# Mutating a minibinder against a Knr4/Smi1-like protein

The target is a Knr4/Smi1-like domain-containing protein from Streptosporangiaceae.

Target sequence: MGLDLPPSYRQFLLFADGWGAEDDEACIRSVATVGWLRDLEPRLAEAFRPDGETPRSVPDDLYFVYGKEQDCIDLREEYVPDTLLVGHWNDGVTLLNPHVKTPEGEWEAWFLAPWLPGANRYVSFWELMKNDF

Starting binder sequence: DSDLLRELKLERFLKKIERYYERHIRKLKKSKDPEKQEKYFKSFEKLYEAILKYIGKNASDDEKRKIVEEYKSQFEGTKEYFLKKREEREKKQ

The two are predicted to dock like this:
């Protein structure tokens, strides 16, 4: 990878280089199988690509709401293709978003699934693992 | 033993699905924005499809019957509610 991985995900990979097989109902990808959504799931990434015009992004005061009051419909679709695919649960995917980072270097983490109108968003991989996995 | 593991995974799946189910119903009923209502209902349909897909692969016949009985009534009631709201909206146009 050409980017520094977020600390919580790096620590997970050092502890367990992947968990589950890719054909299992749930997995966290290994260093050997992790990759960008646009590369690993191009059809899913293309489903969120704008129709030729710059999309209107979700405003900060709606997007940066975490926890109980978050509405998962407030997804910035323009971020989707350039997310790191790190796992799945059934038909949902676990993604890390480098467009939104903390000063400590954590990337925003998402669970994106057909049964959500957008994605559940968390401040870090670790928060996602605690709350969604 | 593999049967115990399967049963634990099914129980965990249903517990997580129930949380999604409750959230969808609440958001669908609270929303006054037709575009959001449509998105939440489409997601709700996908949630029911996910339940059927999972139990088709991972549940015994008895478990399937019980799960379908429990969720089918809730799904049909929610669908009827949404279709009625959609019809009311179309009459105002």
């Amino acid at each position: 990878m050409g980017l520094d991985l977020p600390p919580s995900y790096r620590q997970f990979l050092l502890f367990a280089d992947g968990w589950g097989a890719e054909d299992d109902e749930a997995c966290i990808r290994s260093v050997a199988t992790v990759g960008w959504l646009r590369d690993l799931e191009p059809r899913l990434a293309e489903a969120f690509r704008p129709d030729g015009e710059t999309p209107r992004s979700v405003p900060d005061d709606l997007y940066f709401v975490y926890g109980k009051e978050q509405d998962c419909i407030d997804l910035r679709e323009e971020y989707v293709p350039d997310t790191l695919l790190v796992g799945h649960w059934n038909d949902g995917v676990t993604l890390l978003n480098p467009h939104v980072k903390t000063p400590e270097g954590e990337w925003e983490a998402w669970f994106l699934a057909p049964w959500l109108p957008g994605a559940n968003r968390y401040v870090s991989f670790w928060e996602l693992m605690k709350n969604d996995f | 033993d593999s049967d115990l593991l399967r049963e634990l995974k099914l129980e965990r799946f249903l517990k997580k699905i129930e949380r999604y189910y409750e959230r969808h119903i609440r958001k669908l009923k609270k929303s006054k924005d037709p575009e959001k209502q449509e998105k939440y209902f489409k997601s709700f349909e996908k949630l029911y499809e996910a339940i059927l897909k999972y139990i088709g692969k991972n549940a015994s016949d008895d478990e399937k019957r019980k799960i379908v009985e429990e969720y089918k009534s809730q799904f049909e009631g929610t669908k009827e509610y949404f279709l009625k709201k959609r019809e009311e909206r179309e009459k105002k146009q």

All structures and binding changes here are computed predictions, with no measurement to confirm them.

## Helix 2 at the target's I73 and W115

Step 1 mutates the binder from Y to G at position 40, in helix 2. Y40 hydrogen-bonds to the target's D71 and packs against its I73 and P117. The variant probably binds the target far worse than the starting design, which remains the baseline. No reliable bound structure emerges. Glycine has neither a ring nor a hydroxyl, so it likely gives up both the packing and the hydrogen bond, and it may also loosen the helix.

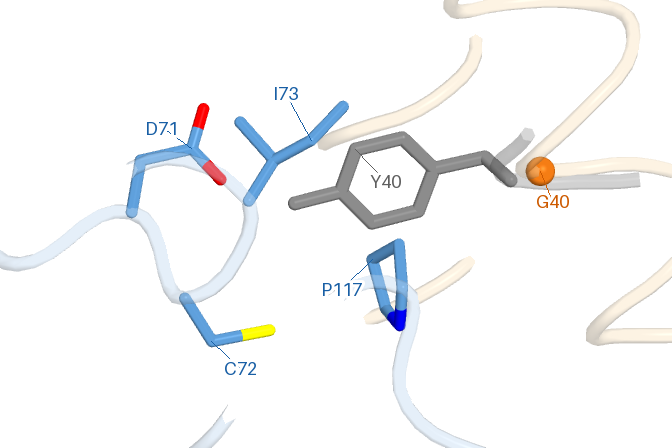
Y to G at position 40, with the variant overlaid on the earlier design's pose near target D71, C72, I73 and P117; the old side chain is gray, the new one orange and the target's residues blue. Only one of the repeated predictions is pictured each time, with dashes for its possible hydrogen bonds; only those that persist from model to model count as bonds in the text.

Step 2 is L to G at position 47, further along helix 2, where the leucine rests against the target's W115. The mutation appears highly detrimental to predicted binding and is dropped. Again the model cannot place the binder with confidence. A leucine shields a tryptophan ring from water, and removing it plausibly leaves a hollow beside W115.

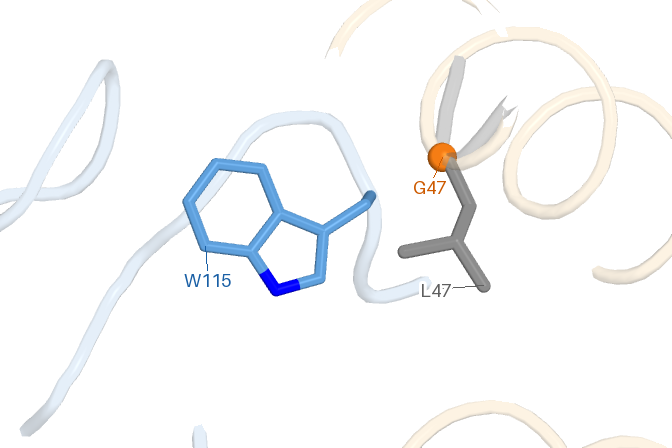
L to G at position 47, with target W115.

## The target's W89 and D91

Step 3 is K to H at position 16, in helix 1. K16 lies against the target's W89 and hydrogen-bonds to the backbone of target D132. With this mutation, the binder's predicted affinity slips, so the lysine stays. H16 still touches W89 but loses the hydrogen bond, probably because it is too short to serve both partners. Elsewhere, binder K27 gains a hydrogen bond to the backbone of target Q70 and binder K30 a salt bridge to target E69, apparently without making up the loss.

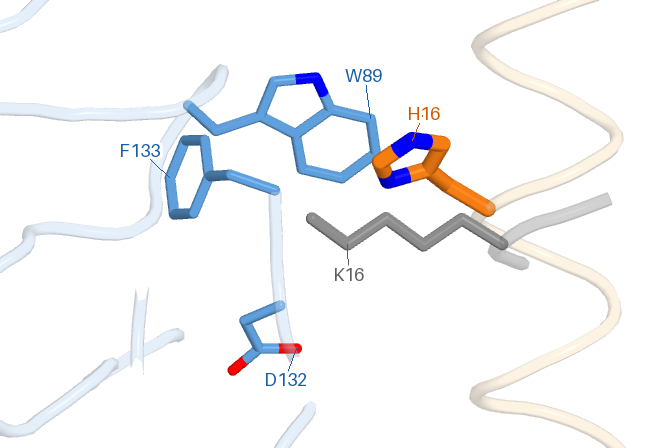
K to H at position 16, with target W89, D132 and F133.

Step 4 is K to H at position 53, in helix 2, where the lysine forms a salt bridge with the target's D91. Per the model, this probably lowers affinity for the target, and the baseline is unchanged. The variant has no dependable pose to inspect. Histidine is shorter than lysine and mostly uncharged at neutral pH, so it is likely a poor partner for the aspartate.

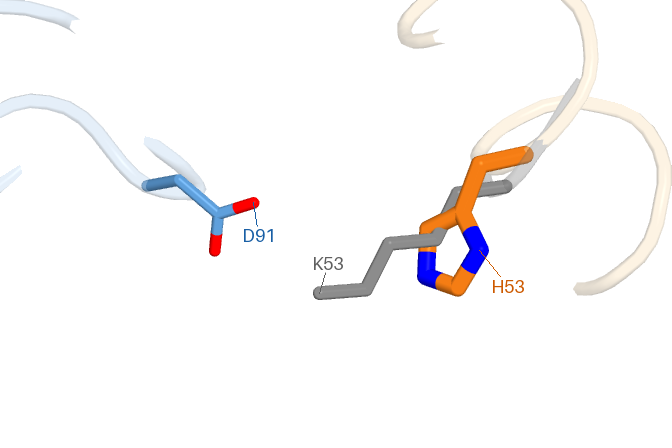
K to H at position 53, with target D91.

## The target loop around D71

Step 5 is K to W at position 36, in helix 2. K36 packs against the target's I73. Binding is expected to decrease sharply relative to the baseline, and the mutation is set aside. The bound arrangement is too uncertain to read. Although tryptophan might seem a natural neighbor for isoleucine, I73 sits between the acidic D71 and D74, where a bulky, uncharged ring may fit poorly.

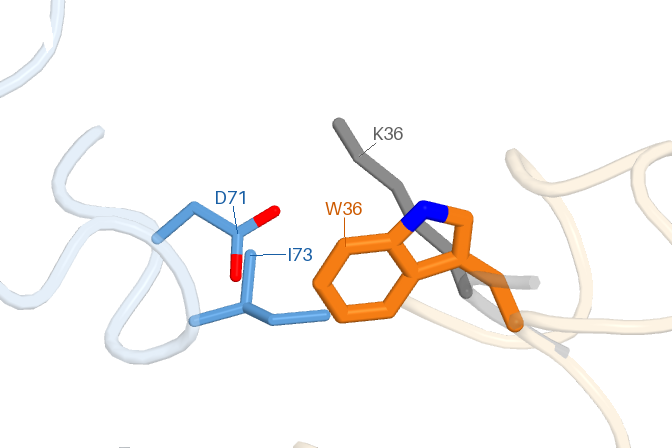
K to W at position 36, with the variant overlaid on the earlier design's pose near target D71 and I73.

Step 6 is K to H at position 27, in helix 1, where the lysine only grazes the target's D71. Benchmarked against the baseline, the variant ranks higher for predicted binding and becomes the new baseline. H27 packs against D71 and hydrogen-bonds to the backbone of target Q70. A compact side chain may settle beside this loop more easily than a long, flexible lysine, though that does not establish that the new contacts cause the gain.

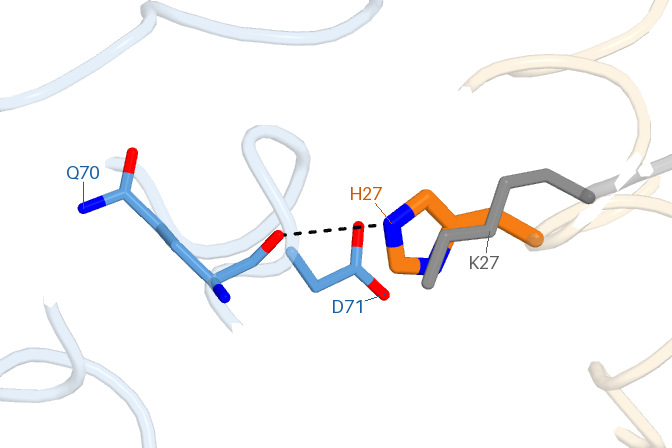
K to H at position 27, with target Q70 and D71.

## Side chains around the target's W115 and P117

Step 7, now with H27 in place, is L to N at position 47. The binder's leucine still sits against the target's W115. This variant probably binds far worse and is not kept. It yields no trustworthy complex. Asparagine is close to leucine in size but polar, so together with the glycine result it suggests that the position needs a hydrophobic surface as well as volume.

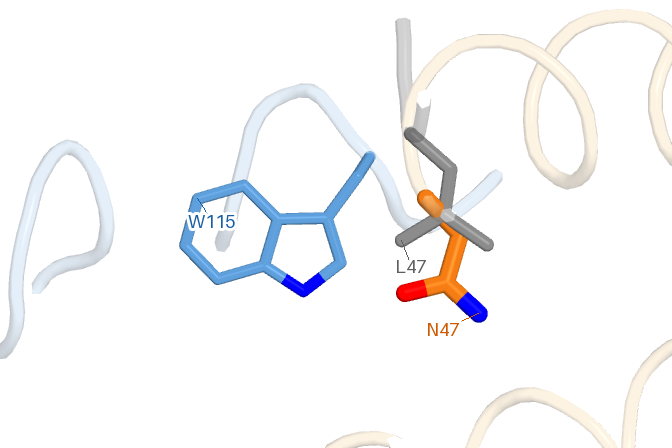
L to N at position 47, with target W115.

Step 8 is Y to Q at position 40, replacing the tyrosine that hydrogen-bonds to target D71 and packs against I73 and P117. In the prediction, the mutation appears severely detrimental to binding, so Y40 stays. The binder's placement is unresolved. Glutamine can donate a hydrogen bond, yet like glycine it lacks a broad, flat face for the isoleucine and proline. The ring is probably an important part of what tyrosine supplies.

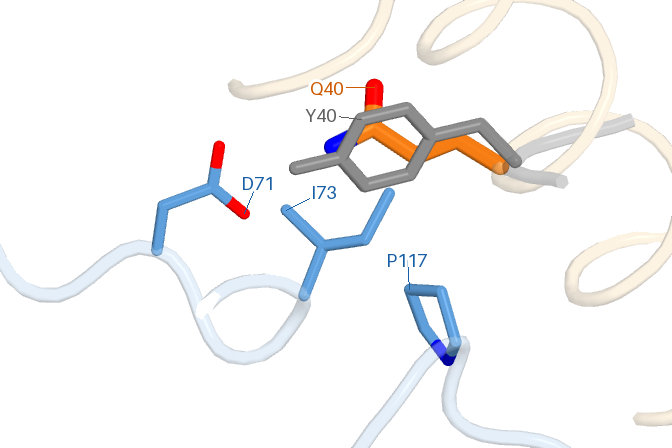
Y to Q at position 40, with target D71, I73 and P117.

Step 9 is Y to R at position 20, in helix 1. Y20 nestles against the target's F111, W115 and L116. Where arginine takes its place, computed affinity falls steeply, and the baseline stands. No convincing bound structure comes back. These target residues form a hydrophobic patch that suits an aromatic ring, and burying a charged group there is likely costly.

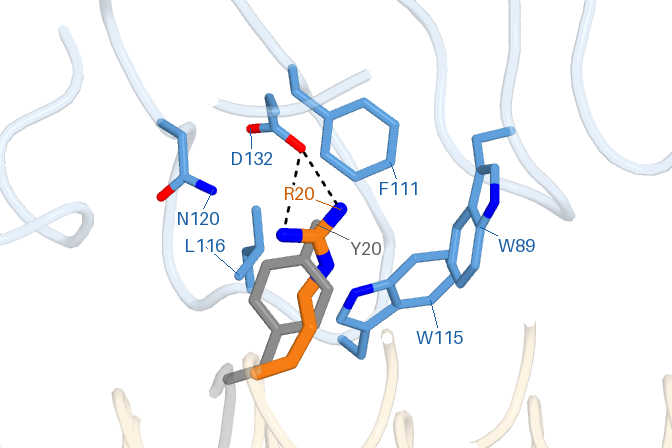
Y to R at position 20, with target W89, F111, W115, L116, N120 and D132.

## The target's acidic residues and W89

Step 10 is K to S at position 36. In the current baseline, K36 both packs against target I73 and forms a salt bridge with target D74. Per the model, serine probably lowers affinity, and it is not adopted. S36 hardly reaches I73 and the salt bridge is gone, although binder Y40 gains packing against D71. Serine and tryptophan differ greatly in size but both remove the positive charge, which points to charge as part of what matters here.

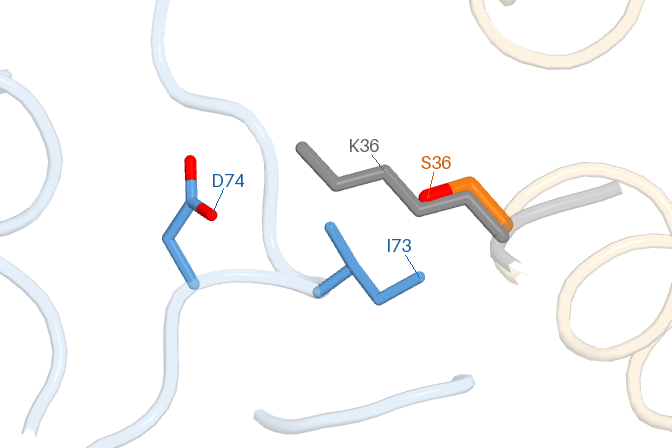
K to S at position 36, with target I73 and D74.

Step 11 is F to L at position 13, in helix 1, where the phenylalanine lies against the target's W89. Binding is expected to decrease greatly relative to the baseline, so F13 is retained. The model settles on no clear pose. Leucine is also hydrophobic, so the loss suggests that W89 needs the size or flat shape of an aromatic partner.

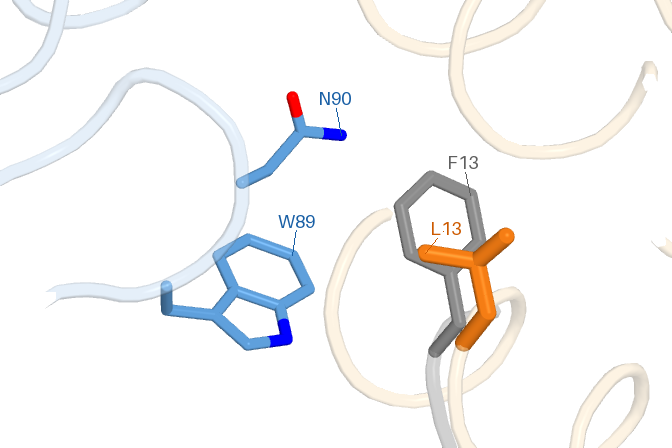
F to L at position 13, with target W89 and N90.

Step 12 is K to E at position 53, reversing the charge of the residue that pairs with target D91. Against the baseline, the variant ranks lower for predicted binding and is discarded. E53 puts a negative charge close to the aspartate, likely turning attraction into repulsion. Binder K16 gains packing and a salt bridge with target D132, and binder I17 gains contact with W89, but these do not seem to compensate. Both this result and the histidine result fit a preference for positive charge at position 53.

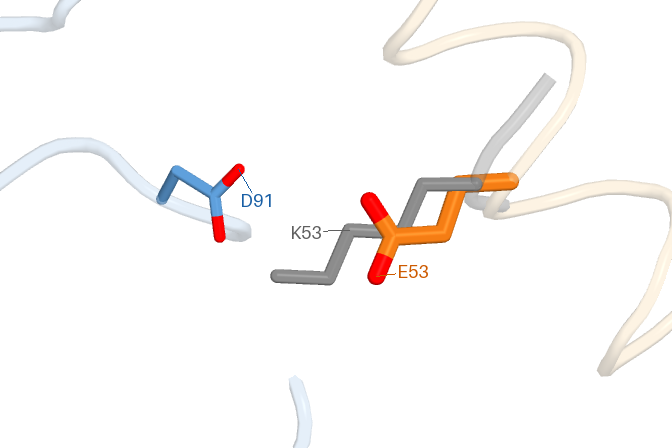
K to E at position 53, with target D91.

Step 13 is K to A at position 16, shortening the side chain that runs along target W89 to the backbone of D132. The variant probably binds far worse, and the baseline keeps K16. There is no reliable structure for it. Alanine can make no side-chain hydrogen bond and offers little to W89. Histidine, which kept the W89 contact, incurred a smaller predicted loss, suggesting that both of the lysine's roles count.

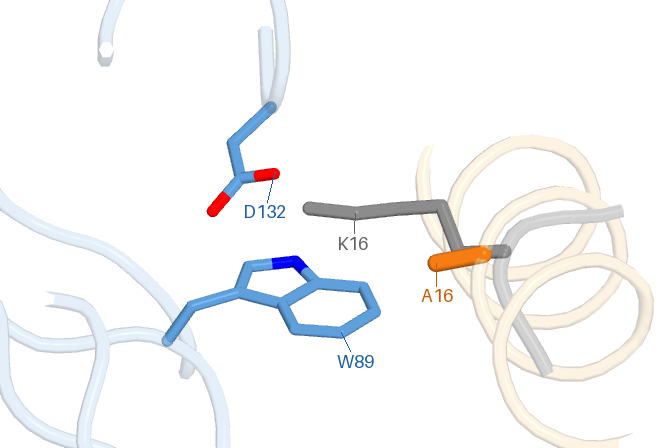
K to A at position 16, with target W89 and D132.

Step 14 is K to R at position 36, where the lysine touches target I73 and pairs with D74. Arginine appears beneficial to predicted binding, and this variant, carrying H27 and R36, becomes the baseline. R36 keeps the I73 packing and forms salt bridges with both D71 and D74. Binder H24 also gains packing against target P117, and binder Y40 against D71. Arginine's broad, positively charged tip can probably span aspartates that lysine cannot reach together, which agrees with the predicted losses for uncharged serine and tryptophan.

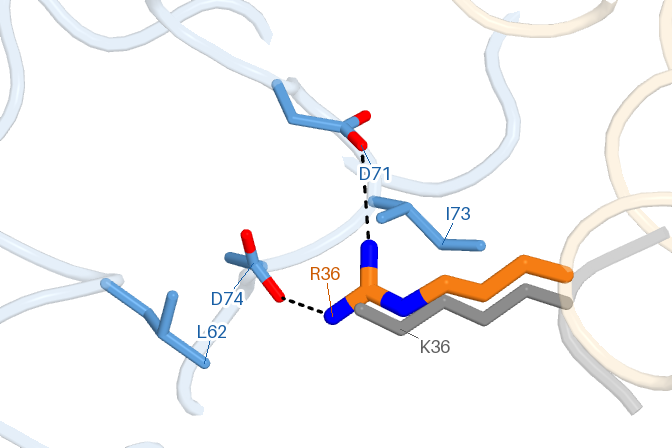
K to R at position 36, with target L62, D71, I73 and D74.

## Around the target's P114, N120 and I73

Step 15 is K to A at position 46, in helix 2. K46 packs against the target's P114 and W115. With alanine here, predicted affinity is roughly preserved, and the baseline remains as it is. A46 still touches W115 but no longer P114. The lysine's outer length and charge therefore seem to add little, and alanine suits a helix well.

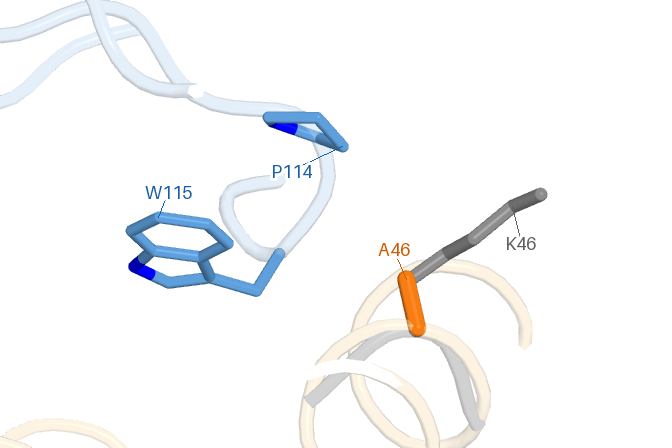
K to A at position 46, with target P114 and W115.

Step 16 is R to Q at position 23, in helix 1, where the arginine merely brushes the target's N120. Per the model, the mutation probably boosts affinity, and Q23 joins H27 and R36 in the baseline. Q23 hydrogen-bonds to N120, and binder R19 gains a hydrogen bond to the backbone of target N131. Meanwhile, binder H24 loses its packing against L116 and P117, and binder Y54 its packing against N90. The shorter, neutral amide is plausibly a better match for asparagine, though with so much shifting the gain cannot be pinned on that bond alone.

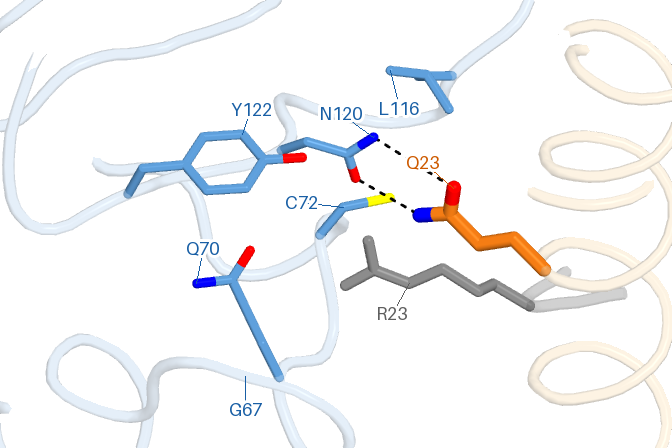
R to Q at position 23, with target G67, Q70, C72, L116, N120 and Y122.

Step 17 is K to N at position 39, in helix 2, where the lysine leans on the target's I73. Binding is expected to stay about level with the baseline, so the mutation is not carried forward. N39 keeps the I73 contact. Binder Y54 regains its packing against target N90, while binder R19 loses its bond to the N131 backbone. Unlike K36, this lysine has no salt bridge to the target, which may be why its charge is dispensable.

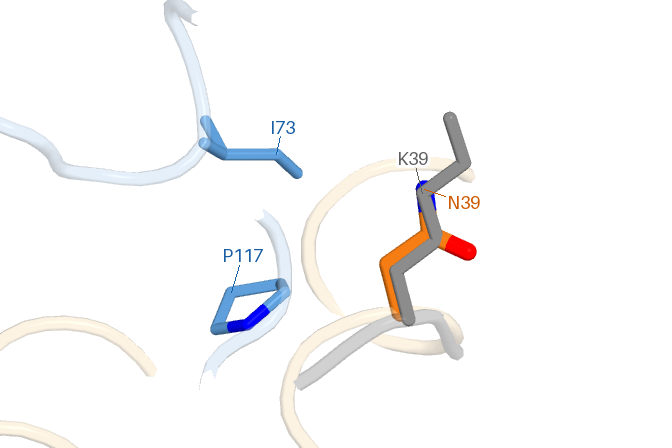
K to N at position 39, with target I73 and P117.

Step 18 is H to T at position 27. In this baseline, H27 packs against target D71 but no longer shows the hydrogen bond to Q70. The variant ranks about equally with the baseline for predicted binding, and H27 stays. T27 makes only faint contact with D71, so the histidine's packing does not appear essential. The gain in step 6 may owe more to replacing lysine with something smaller, and the contacts alone do not explain it.

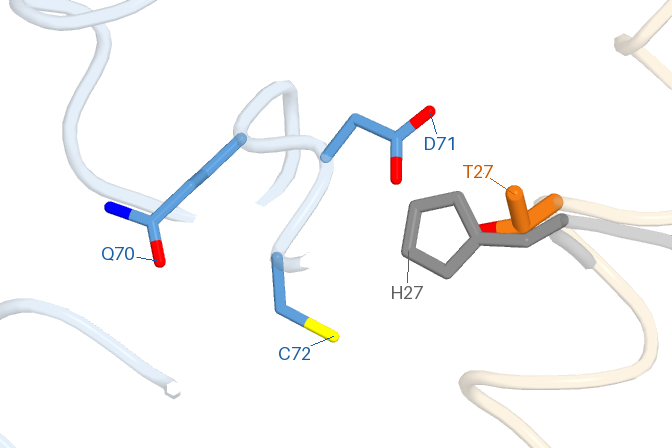
H to T at position 27, with target Q70, D71 and C72.

## The complex as a whole

The best design is the baseline from step 16, which carries K to H at position 27, K to R at position 36 and R to Q at position 23. It is predicted to bind far better than the starting design, and its interface is modelled with confidence.

Final binder sequence: DSDLLRELKLERFLKKIERYYEQHIRHLKKSKDPERQEKYFKSFEKLYEAILKYIGKNASDDEKRKIVEEYKSQFEGTKEYFLKKREEREKKQ

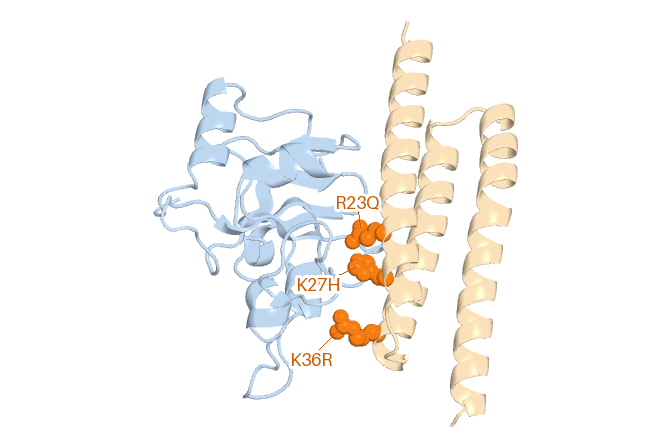
The whole final complex, with the target in pale blue, the binder in pale orange and the side chains that differ from the start as orange spheres.

## What the target wants from a binder

The predictions favor a binder that covers the target's exposed hydrophobic residues with well-matched side chains. Binder F13 supplies an aromatic ring for W89, Y20 one for the patch of F111, W115 and L116, and L47 a hydrophobic partner for W115. Y40 combines a ring for I73 and P117 with a hydroxyl for D71. Long, positive side chains are favored at specific sites: lysine at 16 to reach across W89 to the D132 backbone, arginine at 36 for D71 and D74, and lysine at 53 for D91.

Positive charge is not favored everywhere. The predictions prefer glutamine to arginine at binder position 23, facing target N120, and histidine to lysine at 27, where threonine does about as well. Positions 39 and 46 tolerate asparagine and alanine, respectively.

The predictions argue against shrinking the side chains at binder positions 13, 16, 40 and 47, putting a polar amide at 40 or 47, or placing arginine in the hydrophobic patch at 20. They also disfavor giving up the positive charge at 36 or 53, whether for a small residue, a bulky ring or an acid.